# Shaping a minibinder against 7,8-dihydroneopterin aldolase

Our target is 7,8-dihydroneopterin aldolase from unclassified Betaproteobacteria.

Target sequence: MDTIFIRQLRLLAWIGLYRHEKVTPQTIEIDLEIALAGDAVFKTGKVGDTIDYGVVVEHISALLTKERFGLVENLAERIANLILEDFKSPRVKVSVAKLGALREAQRVGVTVERTRE

Starting binder: SLKEATLATLKVLIKQQQNKVMAMIDELSQINSEIERGEPKLTEAETEAKEAAKVADFKIYKALRKAYEEVKQ

Structure prediction before any mutation:
């Protein structure tokens, strides 16, 4: 299955369970692997036959501005569903990481993989 | 068109503001690490002022994003 990918995308997000944590932003790091519905773009070279990664980033950025999330798991699930729905992708793999959440680790996060039903 | 020019300008401003807030987050992460090691270089009041500045600049970022979405519609 052919995919487009975005790696190490850094965006601002609100993530936290407690209301008193909620006003301070975090930098998160997102990795995406987004399945293409077909392989036509490799023959045609047409933008309409692929997924525009700039638009993907725009949709995720809008989501992060409008919504708050308790856990990185919640955010990863929401991003996966956004991509499947808005970009008509048959399958997506999403990783979302907090940076510096543990002293011993540069990144701590979750990876989810979701398929259109 | 005026709408397209406005959106392009807002995109530039949003990117600049995001980078500014991310730099503030990185700086405060370093400051907090120094405190955890028992090596603070700033007073508590100075650290609190930097945290407040970060929140204020994040609010500006959100306002720019909101303006972008309103113009885009």
């Amino acid at each position: 299955m052919d995919t487009i990918f975005i790696r190490q995308l850094r965006l601002l997000a609100w993530i936290g369970l407690y209301r008193h944590e909620k006003v301070t932003p975090q930098t998160i790091e997102i990795d995406l692997e987004i399945a293409l519905a077909g392989d036509a773009v490799f023959k045609t070279g047409k933008v309409g036959d692929t997924i525009d990664y700039g638009v993907v980033v725009e949709h995720i950025s809008a989501l992060l501005t409008k919504e708050r999330f308790g856990l990185v798991e919640n955010l990863a699930e929401r991003i996966a569903n956004l991509i499947l729905e808005d970009f008509k992708s048959p399958r997506v793999k999403v990783s979302v990481a907090k940076l510096g959440a543990l002293r011993e680790a540069q990144r701590v996060g979750v990876t989810v993989e979701r398929t259109r039903e | 068109s005026l709408k397209e020019a406005t959106l392009a300008t807002l995109k530039v401003l949003i990117k600049q503001q995001q980078n500014k807030v991310m730099a503030m987050i990185d700086e405060l992460s370093q400051i907090n690490s120094e405190i955890e090691r028992g090596e603070p270089k700033l007073t508590e009041a100075e650290t609190e002022a930097k945290e407040a500045a970060k929140v204020a600049d994040f609010k500006i970022y959100k306002a720019l994003r909101k303006a972008y979405e309103e113009v885009k519609q």

Every structure here, and every gain, loss or tie, is computed rather than measured.

## The first helix and the target's strands

We begin with V21F, on the binder's first helix, and it is predicted to bind far worse than the starting design, our initial reference. V21 rests against L12, on a strand of the target. With phenylalanine there is no reliable model of the complex, so we can only infer that the ring is too bulky for this spot. We keep the valine.

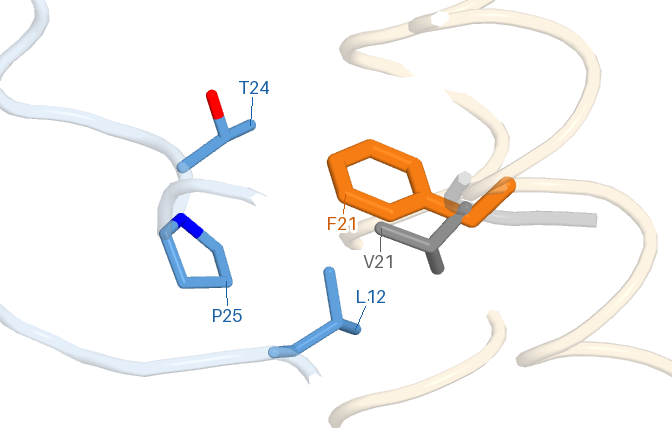
V21F near target L12, T24 and P25, with the old side chain in gray, the new one in orange and target residues in blue. Only one of the repeated predictions is pictured each time, with dashes for its possible hydrogen bonds; a bond that most other predictions lack is treated as absent in the text.

One turn along the helix, I25V is predicted to bind better. Isoleucine touches target P25 and Q26, while valine keeps only Q26. Meanwhile the second helix gains contacts: binder E51 hydrogen-bonds to target T24, binder K54 to the backbone of target P25, and binder V55 meets target W14. Removing one carbon may let the helices settle more snugly. This variant becomes the reference.

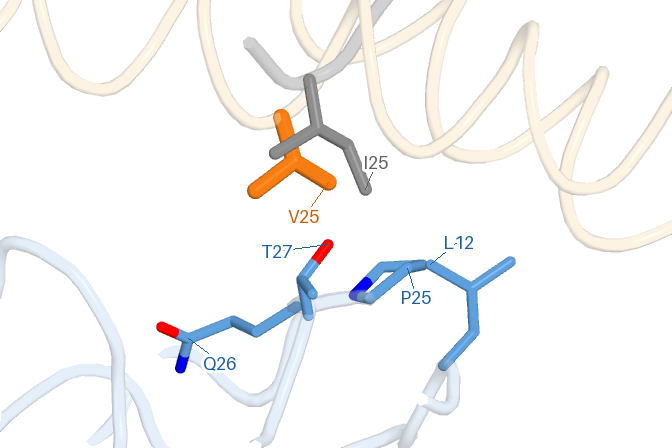
I25V beside target L12, P25, Q26 and T27.

## Facing the target's helix

The next step, R65W+E69L, is predicted to bind better. On the binder's second helix, R65 touches only target T65, whereas tryptophan spreads across E58, S61 and T65 of the target's helix. Binder E69 has no stable partner, but leucine finds target A62. Binder Y68 also leans on target E58 and recovers a hydrogen bond to it. Broader nonpolar coverage plausibly helps, though we cannot divide the credit. Both mutations join I25V in the reference.

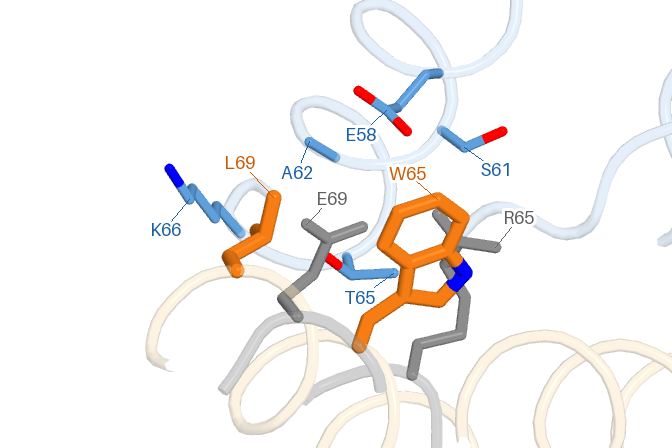
R65W+E69L with target E58, S61, A62, T65 and K66.

## Around target L12, W14 and Q26

With V25Q, the design is predicted to bind far worse. Valine sits against target Q26, but glutamine only grazes target P25 and T27. A longer, polar side chain seems a poor substitute for compact packing, and V25 stays.

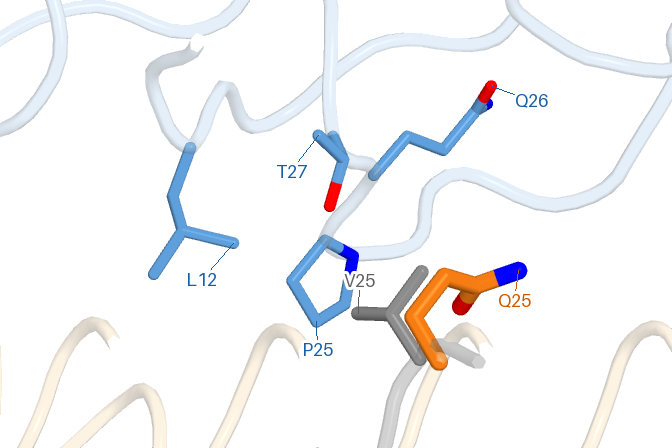
V25Q among target L12, P25, Q26 and T27.

Q16E+K59E leaves predicted binding about the same. Binder position 16 has no lasting contact with either side chain, and position 59 goes from no stable contact to just brushing target W14. These positions appear peripheral enough to tolerate a change of charge. The reference is unchanged.

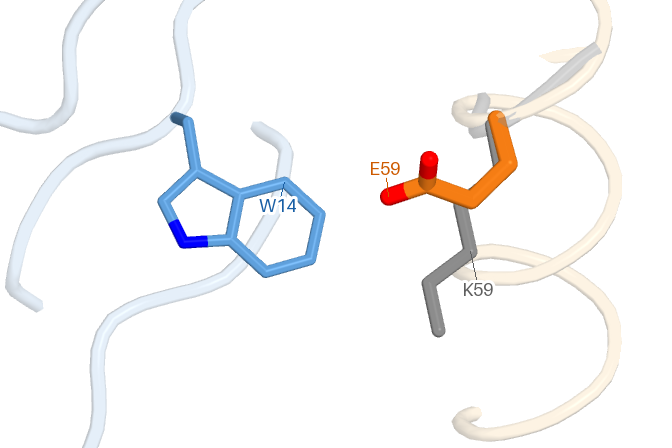
K59E near target W14.

Now take Y61L+K62F, which is predicted to bind far worse. Binder Y61 spans target L12 and T65, linking strand to helix, and leucine holds neither. At binder position 62, phenylalanine keeps lysine's contact with target T65 and adds W14. On the first helix, binder Q18 and M22 lose target L12, and M22 also loses L11, although binder V25 reaches L12 and new salt bridges form. Losing the tyrosine is a plausible cause, but this step cannot separate the mutations. We keep neither.

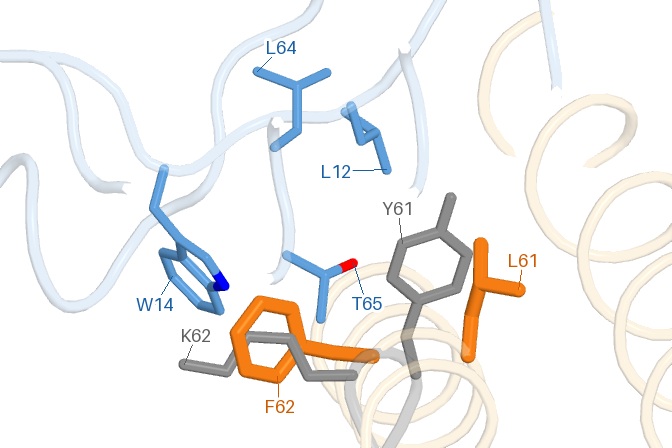
Y61L+K62F with target L12, W14, L64 and T65.

For D26E+A52K, the prediction is essentially a tie. Binder D26 only skims target R10, and glutamate finds no regular partner. Neither alanine nor lysine at binder position 52 engages the target steadily. Little is lost or gained, and the reference stands.

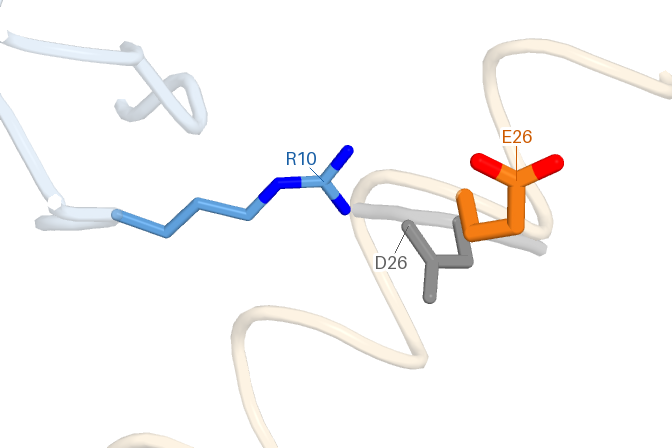
D26E near target R10.

V25T is predicted to bind far worse. Threonine has nearly the shape of valine, with a hydroxyl in place of a methyl, yet it gives up target Q26 and makes only glancing contact with T27. Taken with isoleucine and glutamine, this suggests that the position needs a side chain both small and nonpolar. We stay with valine.

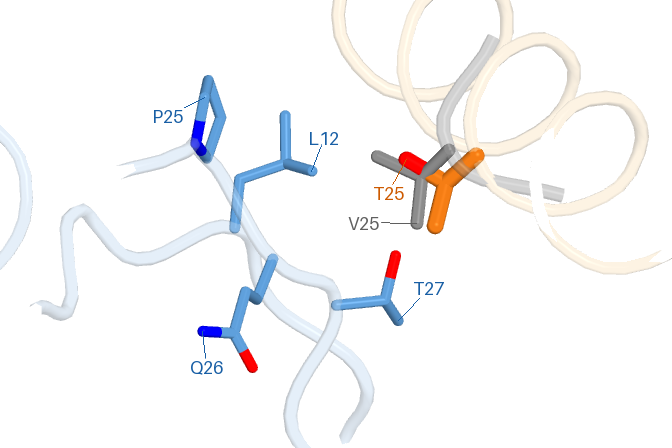
V25T beside target L12, P25, Q26 and T27.

On the second helix, F58L gives a design predicted to bind far worse. Binder F58 lies across target L12, W14 and P25, and leucine reaches only the latter two. Binder Q18 also leaves L12, and the hydrogen bonds from binder E51 to target T24 and binder K54 to target P25 disappear. New contacts elsewhere, including salt bridges, do not compensate. The broad ring probably ties this patch together, so F58 remains.

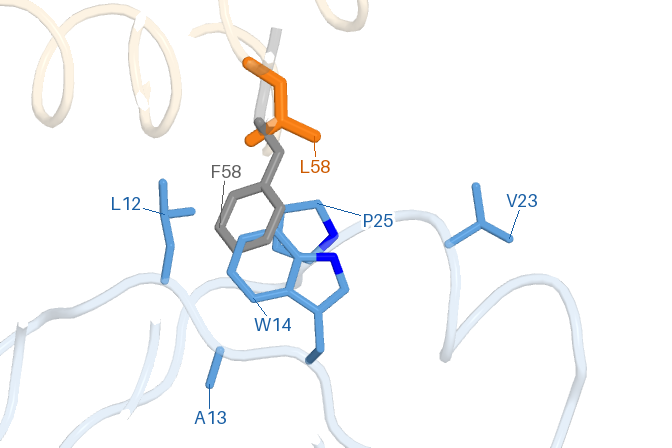
F58L with target L12, A13, W14, V23 and P25.

Next comes Y61A alone, and it is predicted to bind far worse. Alanine loses the tyrosine's contacts with target L12 and T65, and binder V25 slips off target Q26, while binder K11 gains a salt bridge to target E58. Here the loss traces to a single position, supporting the idea that the tyrosine's reach matters. We retain Y61.

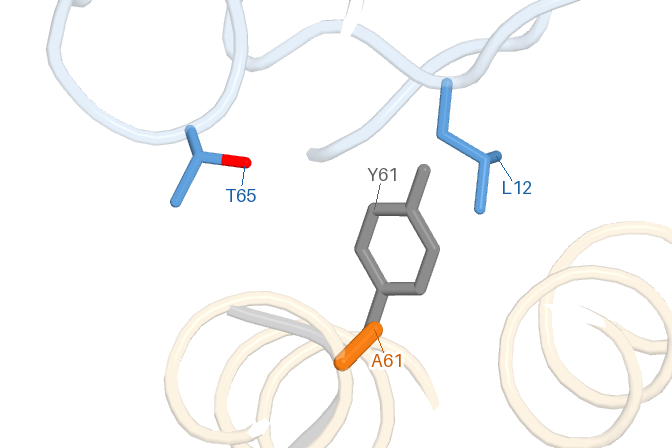
Y61A with target L12 and T65.

The pair Q18W+E51T is predicted to bind far worse. In the reference, binder Q18 touches target L12 and binder E51 hydrogen-bonds to target T24. The variant cannot be placed on the target with confidence, so its contacts offer no explanation. Tryptophan might crowd L12, but either mutation could be responsible, and both are dropped.

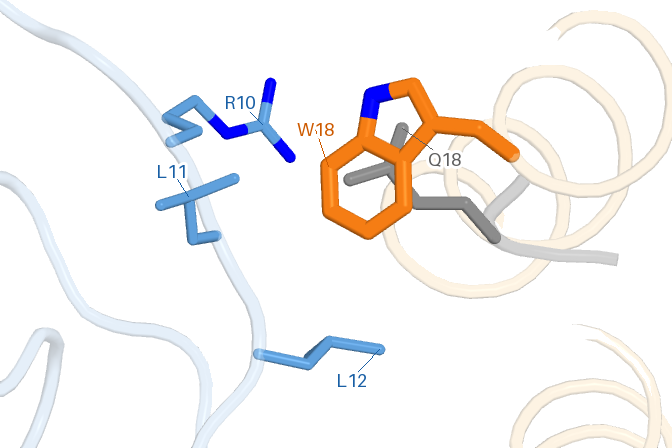
Q18W near target R10, L11 and L12.

With V21E+E51Q, we get a variant predicted to bind far worse. It alters the binder valine against target L12 and the binder glutamate bonded to target T24, and again no dependable arrangement emerges. Burying a charge against leucine is generally costly, which makes V21E a suspect, though it is not tested alone. The reference holds.

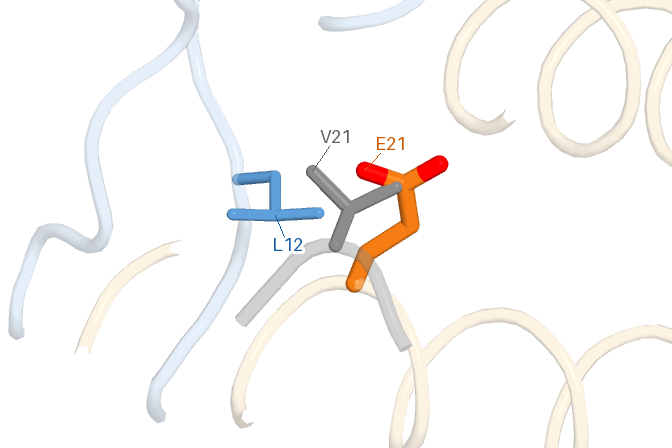
V21E beside target L12.

## Along target E58 and S61

W65K+K72Y is predicted to bind far worse. Lysine at binder position 65 touches and hydrogen-bonds to target S61, but gives up the tryptophan's coverage of target E58 and T65. Binder K72 lies against target E58 and forms a salt bridge with it, whereas tyrosine makes no lasting contact. Binder Y68 also lets go of E58, and binder Y61 of T65. Lost packing and lost charge pairing may both contribute, and neither mutation is carried forward.

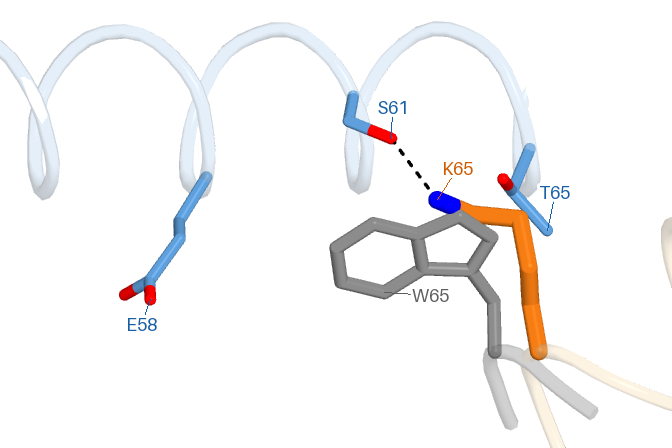
W65K with target E58, S61 and T65.

## From target T24 and P25 across to L12

K54V is predicted to bind about as well as the reference. Binder K54 hydrogen-bonds to target T24 and the backbone of P25, and also rests on P25. Valine simply nestles against both. Binder E51 trades its hydrogen bond for packing against target V23 and T24, binder L28 reaches T24, and binder Q18 loses target L12. Packing apparently substitutes for hydrogen bonds here, but without a clear gain we keep K54.

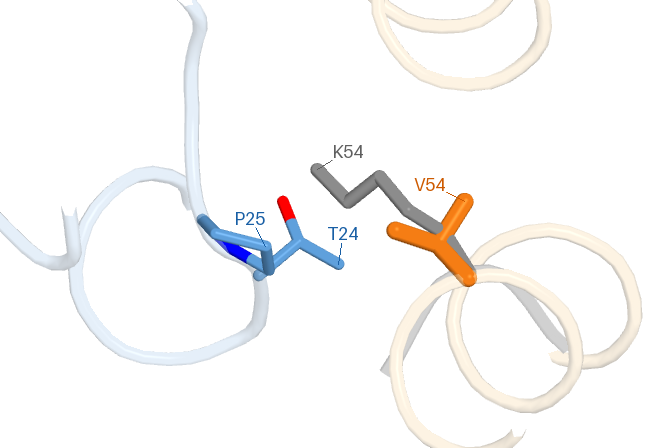
K54V beside target T24 and P25.

The step F58M+Y61N yields a design predicted to bind far worse. It removes two binder rings that together cover target L12, W14, P25 and T65. The resulting complex is too uncertain to read, but the outcome agrees with the single mutations at these positions. Both rings stay.

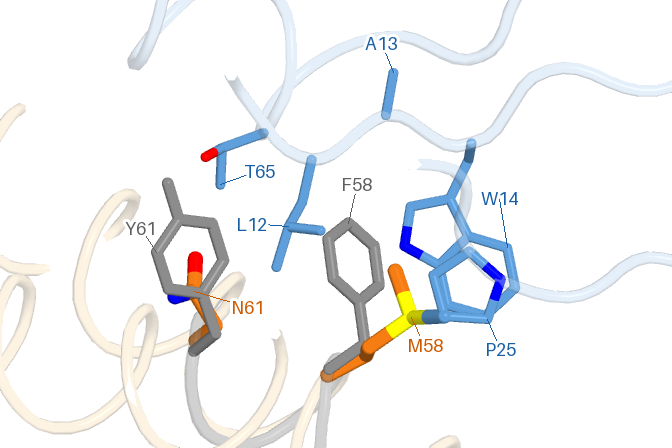
F58M+Y61N with target L12, A13, W14, P25 and T65.

On the first helix, V21M is predicted to bind far worse. Methionine touches target L12 as valine does, but binder Q18 and M22 lose that residue, and M22 loses target L11 too. Binder K11 and D26 gain salt bridges to target E58 and R10, respectively, and binder W65 reaches target A62. The longer side chain may push its neighbors off the strand, consistent with the phenylalanine result. V21 is retained.

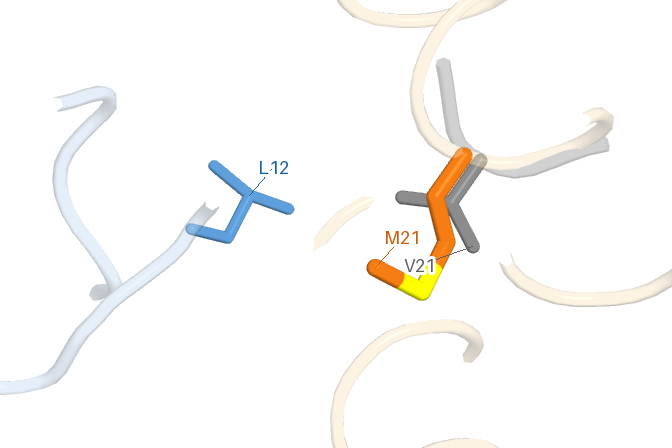
V21M beside target L12, with the old binder laid onto the new pose.

## What this target wants

The best design overall carries I25V+R65W+E69L. It is predicted to bind far better than the start, and its interface is modelled with confidence.

Final binder: SLKEATLATLKVLIKQQQNKVMAMVDELSQINSEIERGEPKLTEAETEAKEAAKVADFKIYKALWKAYLEVKQ

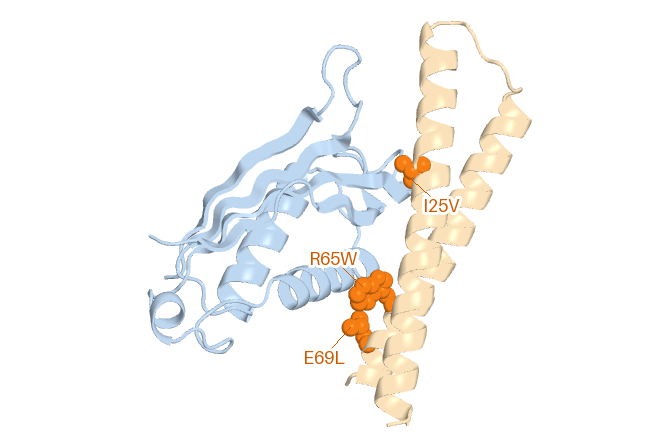
The whole final complex, with the target in pale blue, the binder in pale orange and the side chains changed by I25V+R65W+E69L as orange spheres.

The predictions favor a binder that covers both the target's strands and its neighboring helix. On the strands, target L12 is the hub, surrounded by binder Q18, V21, M22, F58 and Y61. Small, nonpolar valine does best among the residues tried at binder positions 21 and 25. Aromatic rings are favored at binder positions 58 and 61, where each spans several target residues.

Against the target's helix, the predictions favor binder W65 and L69, tested as a pair, with binder Y68 and K72 offering target E58 a hydrogen bond and a salt bridge. There is more freedom at binder position 54, which accepts lysine or valine, and the mutations tried at peripheral positions 16, 26, 52 and 59 make little difference.

The predictions argue against bulk, and probably charge, at binder position 21, polar side chains at 25, and removing the rings at 58 or 61. They also warn against trusting new salt bridges, which appear in several variants that lose packing around target L12 and are predicted to bind far worse.